# Reading a Designed Interface on a Response Regulator

## The surface and its binder

The surface at issue lies where a helix and a nearby loop of the target come together, with a second helix continuing from that loop. It mixes greasy side chains with charged ones, so a binder must fill hollows and match charges at once. The target is a putative two-component system response regulator from Fulvivirga, and the chain shown may be one domain of it. Proteins of this family typically relay signals by phosphorylation. The binder is a minibinder of 75 residues.

Target sequence: MKKKILVIDDDEAMRWLIKKMLEKEYTVDVFSHVANALKHMNQYGHPDVIVTDIHLPVIDGKDFLSNLKTNGLYSAIPVVVISSFKDEQTKSACLEAGADDYIMKPFNPEKLIERINNIINNKRKENTLIR

Starting binder sequence: GLERVFKIISEGSEEEAREVIKKVRESGDERLIDATIRLIKRMIQMAEIDPSYFKRAFPGVDLEFLKELLKKLLQ

Predicted complex (target, then binder):
Amino acid sequence: MKKKILVIDDDEAMRWLIKKMLEKEYTVDVFSHVANALKHMNQYGHPDVIVTDIHLPVIDGKDFLSNLKTNGLYSAIPVVVISSFKDEQTKSACLEAGADDYIMKPFNPEKLIERINNIINNKRKENTLIR
Amino acid sequence: GLERVFKIISEGSEEEAREVIKKVRESGDERLIDATIRLIKRMIQMAEIDPSYFKRAFPGVDLEFLKELLKKLLQ
Repeated sequence: MKKKILVIDDDEAMRWLIKKMLEKEYTVDVFSHVANALKHMNQYGHPDVIVTDIHLPVIDGKDFLSNLKTNGLYSAIPVVVISSFKDEQTKSACLEAGADDYIMKPFNPEKLIERINNIINNKRKENTLIR
Repeated sequence: GLERVFKIISEGSEEEAREVIKKVRESGDERLIDATIRLIKRMIQMAEIDPSYFKRAFPGVDLEFLKELLKKLLQ
């Protein structure tokens, strides 16, 4: 059974391109809004990784990240932020809020895939050791 | 929507891709037109950043063909 990735980005083109990048290895669910992503997780269970843009409609992506990481139900899910912002302050704020990685757009597809693979492999090792 | 446009561009023939671009432009759906333009620009960017990956992910899609499709949408 494939590991599951949840993607949140209000740019529909980016959603389908990220899905194409990852779907050979993973089950990928894509959402334009935080609310629909949260509804999906509540109804169908947690993904193995969340990939999110920080510029989202209605809810700021940094606020979403903070809410995920302080919520006991979701706090263990690794979060990869993708962003058009190049400034170190935005990157630092996301990492301090608990993001597991921060990747600037435009990004190299192979590097995104590699970083997701590494996060999932580290999660598998941790789960195995805990048991 | 854009998912079908993407699938045709990525997996269909060049004639199918030209036809869907014509339909998108003629639709008058400004949100879909803008999203399709953005999609093609991002595919071009991906092909320029990592040509080897792009050939594997989109084996039937040529960079010059994407530029042709983009021109048709911007006219």

On the target, the first helix contributes Glu12, Ala13, Met14, Trp16, Leu17, Lys20 and Met21, with Asp11 in the loop just before it. The second region runs from Pro106, Phe107 and Asn108 in a loop to Pro109, Glu110 and Ile113 in a helix. The binder meets this surface mainly through its helices 1, 3 and 4 and the loops that flank helix 4.

Every structure and every ranking here comes from computation, not from a laboratory measurement, so whether any of these designs really binds is unknown. Each design is compared with the template, the best-ranked sequence so far, and becomes the new template only if it ranks better.

## Helix 5 and the loop before it

The first design carries L66M, a replacement in helix 5 of the binder. It ranks better than the starting sequence and becomes the template. The contacts do not explain why: neither Leu66 nor Met66 holds a lasting contact with the target, and the model even loses the salt bridge between binder Arg38 and target Asp11. The gain is best recorded as unexplained.

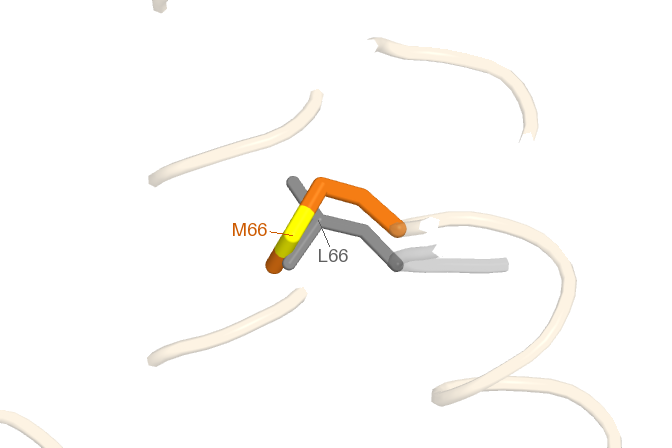
L66M on the binder, with the old side chain in gray and the new one in orange; no target residue, which would be blue, is close enough to be drawn. Throughout, dashed lines are the polar contacts of just the one model drawn; the discussion ignores those that don't recur across predictions.

Next comes F58Y, in the loop between helices 4 and 5. This replacement is predicted to be severely damaging, and the template stays as it was. Phe58 lies against target Lys20 in the template, whereas the position of Tyr58 is not predicted with confidence, so its contacts cannot be read. The two side chains differ only by a hydroxyl group, which suggests that this spot tolerates added polarity poorly.

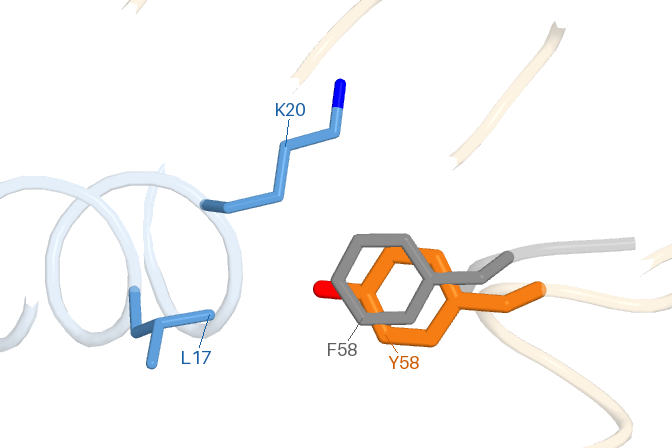
F58Y on the binder, beside target residues Leu17 and Lys20.

## Helix 3 facing Asp11, and the two ends of the interface

R42Y changes a residue in the middle of helix 3. The design outperforms the template in silico and replaces it. Arg42 had a salt bridge with target Asp11 and contacts with Met14 and Leu17, but its positive charge also sat near that of target Lys105. Tyr42 hydrogen-bonds to Asp11 and lies against Asp11, Ala13, Met14 and Leu17. Elsewhere, binder Arg38 regains its salt bridge with Asp11, while binder Leu39 loses its contact with Leu17. A likely reason for the gain is that tyrosine keeps a polar link to Asp11 without bringing a positive charge close to Lys105.

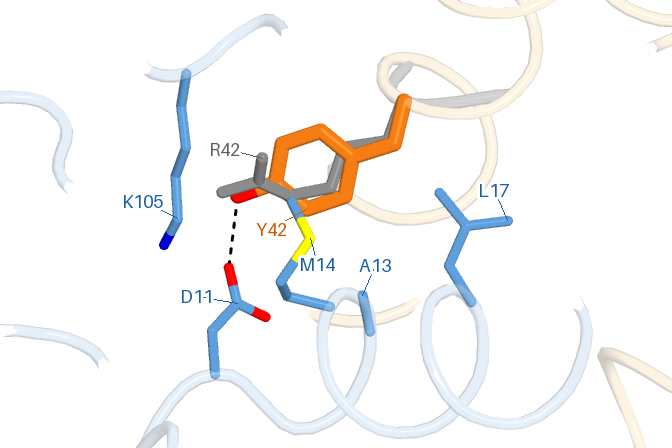
R42Y on the binder, with target residues Asp11, Ala13, Met14, Leu17 and Lys105.

The next design joins two replacements, E3D/D50N, the first in helix 1 and the second in the loop between helices 3 and 4. The pair is superior by the score, and both changes are carried forward. Glu3 had rested against target Trp16; Asp3 hydrogen-bonds to it. Asp50 had touched target Asn108 with its negative charge close to that of Glu110; Asn50 still touches Asn108 and now hydrogen-bonds to both residues. Binder Arg31 and Arg38 each gain a salt bridge with target Glu12. Binder Phe6 trades Lys20 for Ala13, and binder Leu2 gives up Ala13 and Trp16. Removing a negative charge from beside Glu110 probably helps, but the two changes arrive together, so neither can be given the credit.

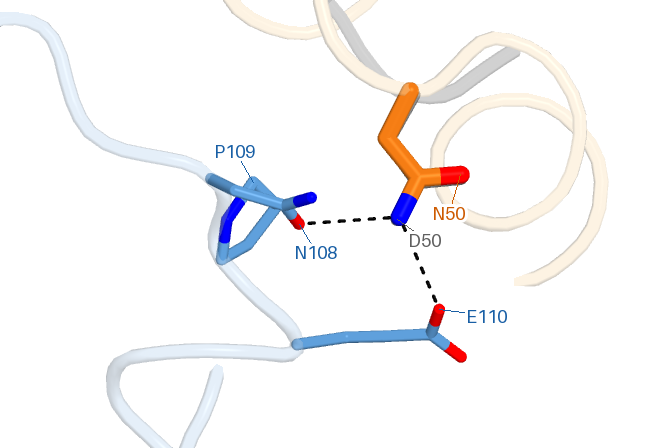
D50N on the binder, with target residues Asn108, Pro109 and Glu110.

## Phe58 and the charged face of helix 3

The loop residue Phe58 is now replaced by glutamine, F58Q. The design ranks worse, and the template is kept. In the current template Phe58 lies against target Leu17; Gln58 makes no lasting contact with the target. Binder Met46 picks up a contact with target Phe107, which evidently does not compensate. The simplest inference is that a polar amide is a poor partner for the greasy side chain of Leu17.

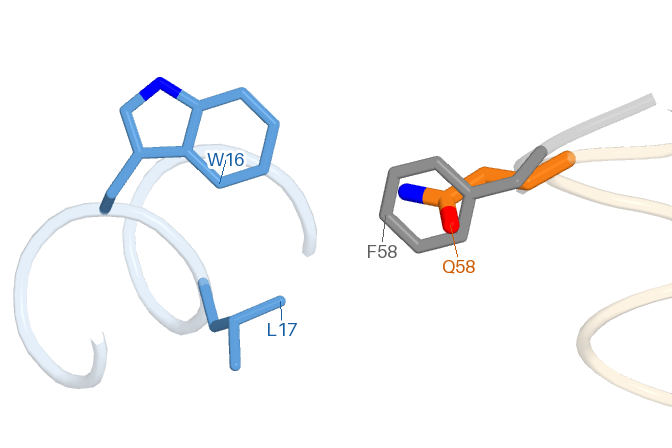
F58Q on the binder, beside target residues Trp16 and Leu17.

R38Y/Q45N alters two positions in helix 3. The pair ranks far worse than the template and is dropped. Arg38 forms salt bridges with target Asp11 and Glu12 and lies against Asp11, while Gln45 touches target Pro106. Neither new side chain is placed with confidence, so there are no new contacts to compare. Tyrosine has no positive charge to offer two acidic residues, which may account for part of the loss, but the share due to Q45N is unknown.

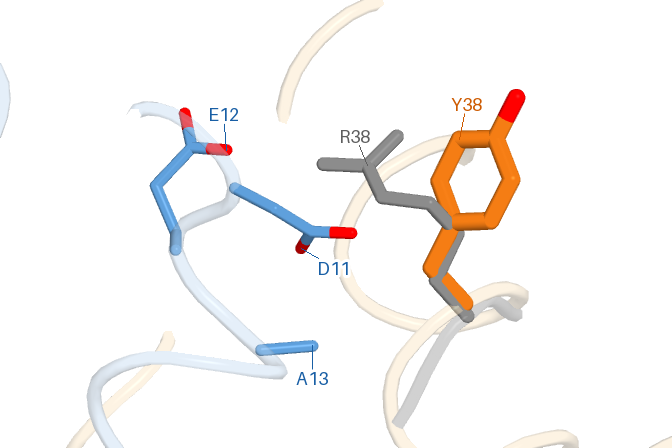
R38Y on the binder, the variant laid onto the earlier design's pose, with target residues Asp11, Glu12 and Ala13.

A second pair in the same helix is R38K/Y42M. It underperforms in silico, and the template stands. Lys38 keeps the salt bridge with target Asp11 but loses the one with Glu12. Met42 lies against target Ala13, Met14 and Leu17, yet gives up both the hydrogen bond to Asp11 and the contact with it. Methionine fills space but cannot hydrogen-bond to an acid as tyrosine can, a plausible reason for some of the drop. How much belongs to each replacement is not resolved.

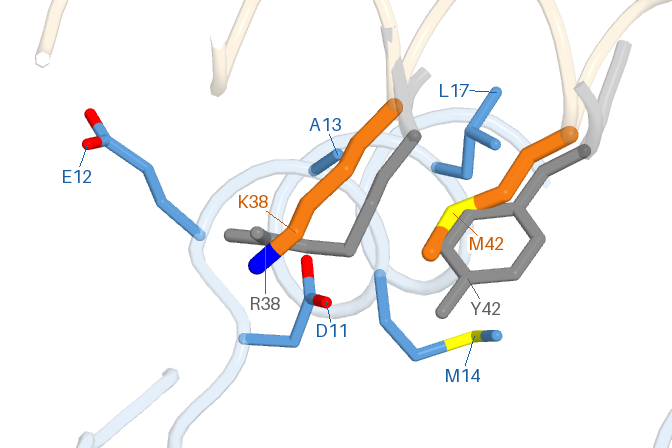
R38K and Y42M on the binder, with target residues Asp11, Glu12, Ala13, Met14 and Leu17.

## Helix 1 with its partners in helix 3

E11Q/I49L combines a change in helix 1 with one near the end of helix 3. The design ranks far worse, and neither change is kept. Glu11 forms a salt bridge with target Lys20, and Gln11 has no lasting contact there. Ile49 touches target Pro106, Phe107 and Asn108; Leu49 keeps the first two and loses Asn108. Binder Arg38 also loses its salt bridge with Glu12. Neutral glutamine cannot pair with the charge of Lys20, which may contribute, though the contacts do not show which replacement costs more.

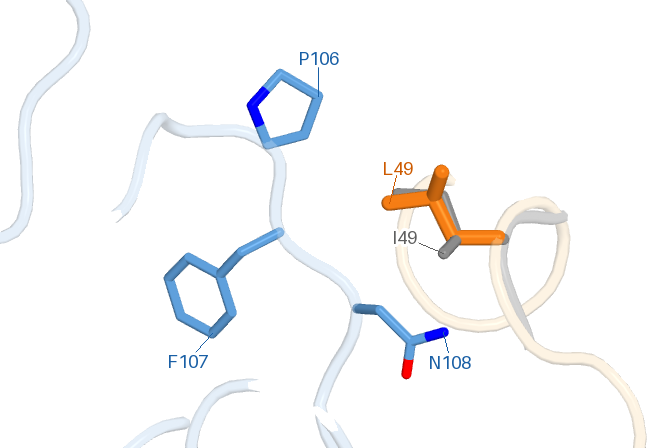
I49L on the binder, with target residues Pro106, Phe107 and Asn108.

F6M/A35R again pairs helix 1 with helix 3. It is inferior by the score, and the template is unchanged. Phe6 lies against target Ala13 and Trp16, whereas Met6 retains only Trp16. Ala35 makes only slight contact with Glu12 and Ala13; Arg35 reaches Glu12 and forms a salt bridge with it. Meanwhile the salt bridges from binder Glu11 to Lys20 and from binder Arg31 to Glu12 disappear, as does the contact of Arg38 with Asp11. The new charge pair thus seems to take the place of existing ones instead of adding to them, though the loss of the aromatic ring at position 6 may matter as well.

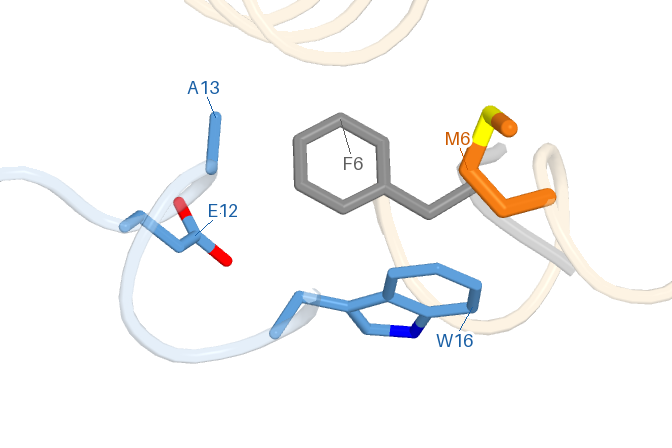
F6M on the binder, with target residues Glu12, Ala13 and Trp16.

E11D returns to helix 1 with a single change. It is predicted to be tolerated, ranking about level with the template, which is retained. Asp11 of the binder preserves the salt bridge that Glu11 makes with target Lys20. Aspartate is shorter but carries the same negative charge, and that appears to be enough here.

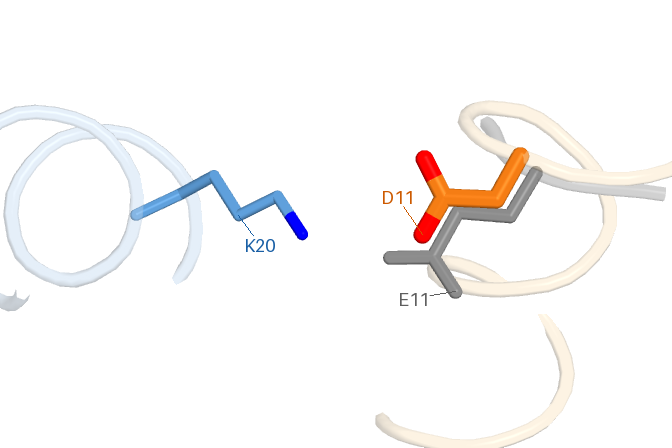
E11D on the binder, with target residue Lys20.

D3N, near the start of the same helix, also leaves the ranking essentially where it was, so Asp3 stays. Asp3 hydrogen-bonds to target Trp16, while Asn3 makes only a glancing contact with it. The hydrogen bond therefore seems to add little to the predicted binding.

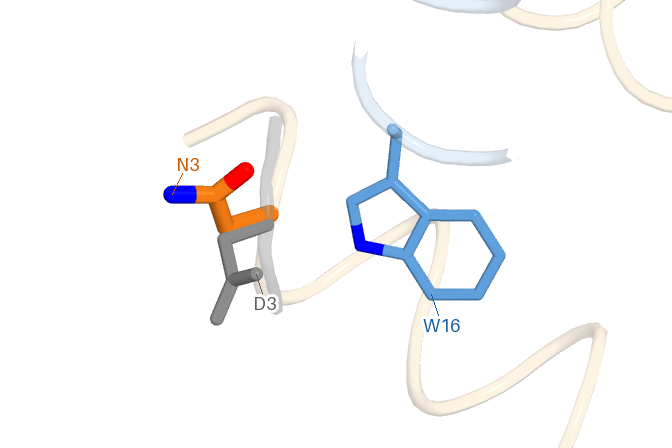
D3N on the binder, with target residue Trp16.

## Helix 4 and the loop from Pro106 to Asn108

Y53N replaces a tyrosine in helix 4. The change is predicted to be highly damaging, and Tyr53 remains in the template. Tyr53 lies against target Pro109, Glu110 and Ile113, of which Asn53 keeps only Glu110. Binder Arg38 loses its salt bridge with Glu12, and binder Asn50 its hydrogen bond to Asn108. New contacts from binder Met43 to Leu17 and from Met46 to Phe107 do not rescue the design. The likely cause is size and character: asparagine is too small and too polar to stand in for an aromatic ring against Pro109 and Ile113.

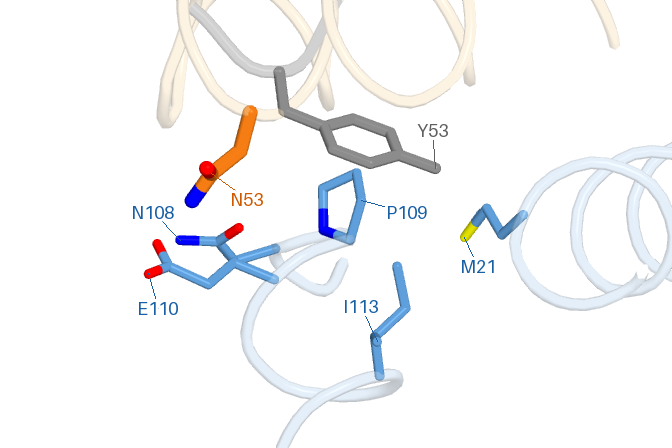
Y53N on the binder, with target residues Met21, Asn108, Pro109, Glu110 and Ile113.

R4E/I49K changes one residue in helix 1 and one in helix 3. The design ranks worse and is set aside. Position 4 has no lasting contact with the target before or after. At position 49, isoleucine touches target Pro106, Phe107 and Asn108, and lysine keeps only Pro106. Binder Phe58 gains a contact with Lys20. A charged side chain probably suits the greasy surface of Pro106 and Phe107 less well than isoleucine, although an effect from R4E cannot be excluded.

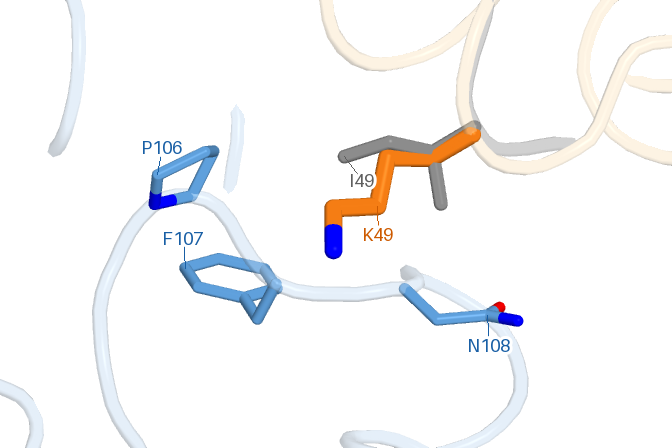
I49K on the binder, with target residues Pro106, Phe107 and Asn108.

## Helix 1 beside Trp16

K7Q exchanges a charged residue of helix 1 for a neutral one. The design performs about as well as the template, which is kept. Both Lys7 and Gln7 only graze target Trp16, so there is little contact to win or lose. Binder Asp3 loses its hydrogen bond to Trp16, again without a visible penalty.

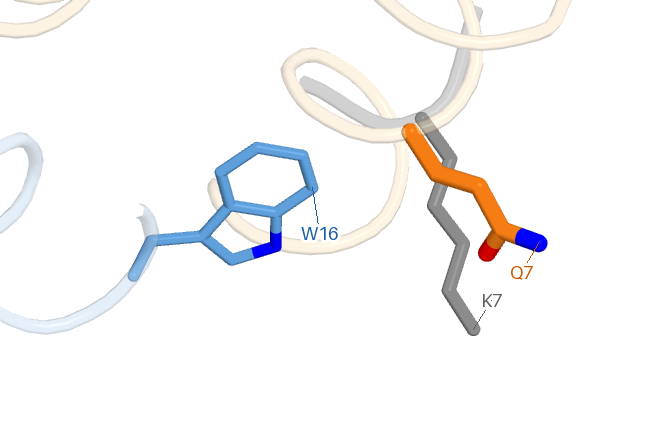
K7Q on the binder, with target residue Trp16.

S10T, one helical turn further along, adds a methyl group. Its ranking is practically unchanged, and Ser10 stays. Ser10 has a marginal contact with target Trp16, and Thr10 a fuller one. The extra contact is evidently too small to count in the prediction.

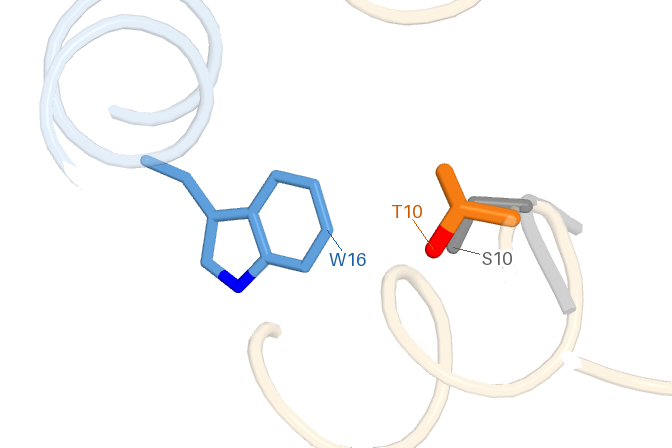
S10T on the binder, with target residue Trp16.

## From Asp11 to Glu110

R38E reverses the charge at a single position in helix 3. It ranks worse than the template, so Arg38 is retained. The arginine's salt bridges with target Asp11 and Glu12 are gone, and Glu38 instead places its negative charge near that of Asp11. Repulsion between like charges, on top of the lost pairing, is the natural inference.

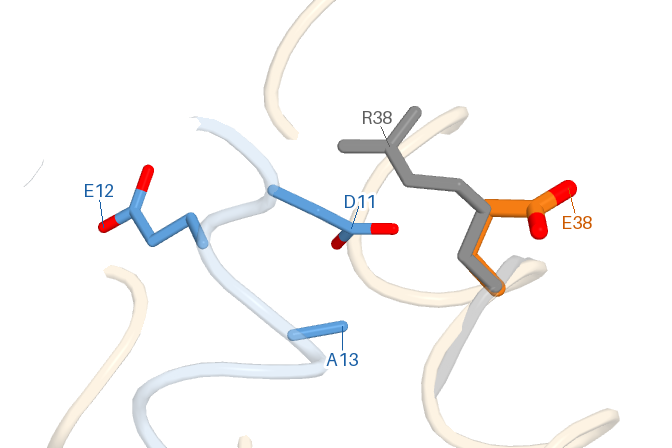
R38E on the binder, with target residues Asp11, Glu12 and Ala13.

N50T/R56K joins a change in the loop after helix 3 to one in helix 4. The pair falls far behind the template and is rejected. Asn50 hydrogen-bonds to target Asn108 and Glu110; Thr50 still touches Asn108 but makes neither hydrogen bond. Arg56 has a salt bridge with Glu110, and Lys56 shows no lasting contact despite keeping the positive charge. Binder Ile49 also loses Phe107. The lost polar links around Glu110 offer a reasonable explanation, but the two replacements cannot be separated.

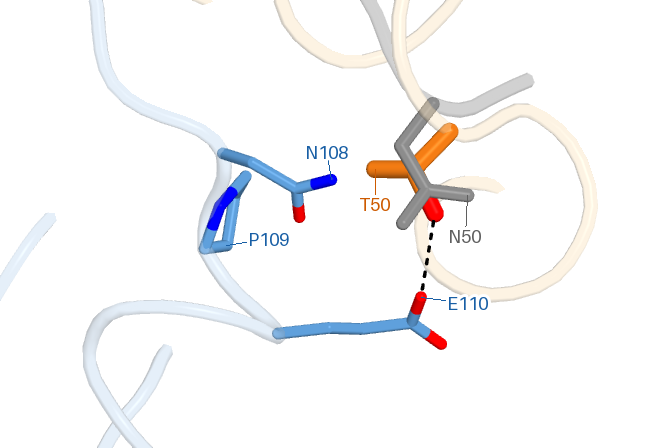
N50T on the binder, with target residues Asn108, Pro109 and Glu110.

L39S/Y53H changes helix 3 and helix 4 together. The design is predicted to be strongly damaging, and the template holds. Leu39 lies against target Ala13 and Trp16, and Tyr53 against Pro109, Glu110 and Ile113. The model does not place Ser39 or His53 reliably, so their contacts stay unknown. Small, polar serine would be expected to cover Ala13 and Trp16 poorly, but the contribution of each change is open.

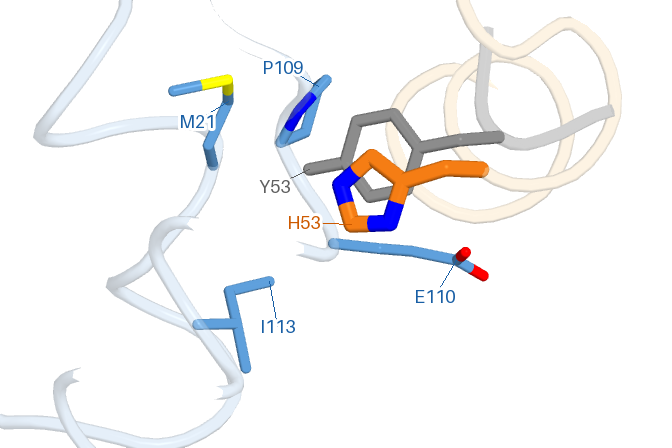
Y53H on the binder, with target residues Met21, Pro109, Glu110 and Ile113.

N50I tests the loop position by itself. It ranks far worse, and Asn50 stays. The asparagine's hydrogen bonds to target Asn108 and Glu110 have no counterpart that can be read for Ile50, whose placement is uncertain. Isoleucine's side chain cannot hydrogen-bond at all, which fits the size of the loss.

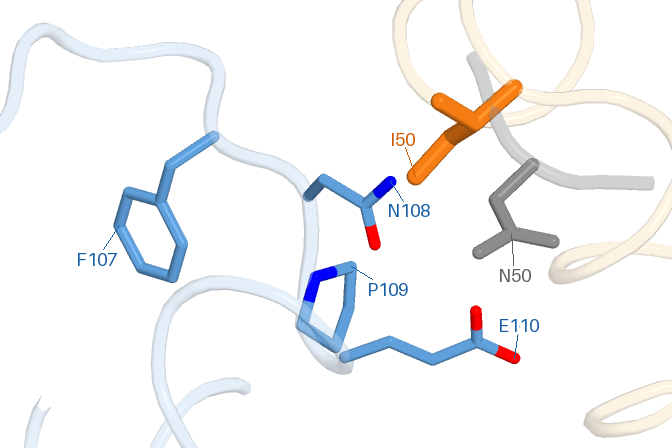
N50I on the binder, with target residues Phe107, Asn108, Pro109 and Glu110.

## What this surface asks of a binder

The best design overall is the template that stood after E3D/D50N. It carries E3D, R42Y, D50N and L66M, and it ranks far better than the starting sequence, with an interface that is predicted confidently.

Best-ranked binder sequence: GLDRVFKIISEGSEEEAREVIKKVRESGDERLIDATIRLIKYMIQMAEINPSYFKRAFPGVDLEFMKELLKKLLQ

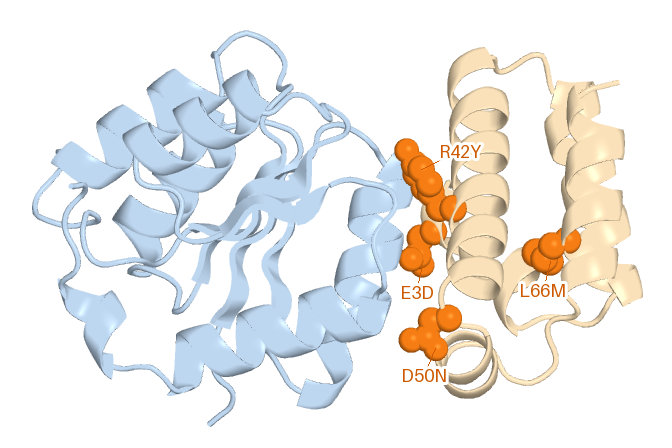
The whole complex, with the target in pale blue, the binder in pale orange and the side chains that differ from the start as orange spheres.

The predictions favor aromatic side chains at two binder positions. Tyr53 covers target Pro109, Glu110 and Ile113, and asparagine alone there is very costly. Phe58 sits by Leu17, and both tyrosine and glutamine lose ground, so the position appears to want a ring without added polarity.

Around the acidic residues, the predictions favor positive charge and hydrogen bonding. Arg38 serves target Asp11 and Glu12; glutamate alone is worse there, and lysine and tyrosine fared badly only in company with other changes. Tyr42 outranks arginine beside Asp11, while methionine was seen only in a losing pair. Asn50 suits Asn108 and Glu110: isoleucine alone is far worse, and threonine failed alongside R56K. Arg56 pairs with Glu110, but its importance was never isolated.

Elsewhere the evidence is softer. Nonpolar Phe6, Leu39 and Ile49 cover Ala13, Trp16 and the Pro106 to Asn108 loop, and every replacement tried at them lost, though always in pairs. At position 11, either acid appears to satisfy Lys20. Positions 3, 7 and 10, at the edge of Trp16, accept the single changes tried with little effect. The benefit of L66M remains without an explanation from contacts.

What the predictions advise against is negative charge facing Asp11, small polar groups where Tyr53 meets Pro109 and Ile113, polar additions at Phe58, and a purely greasy side chain where Asn50 meets Asn108 and Glu110.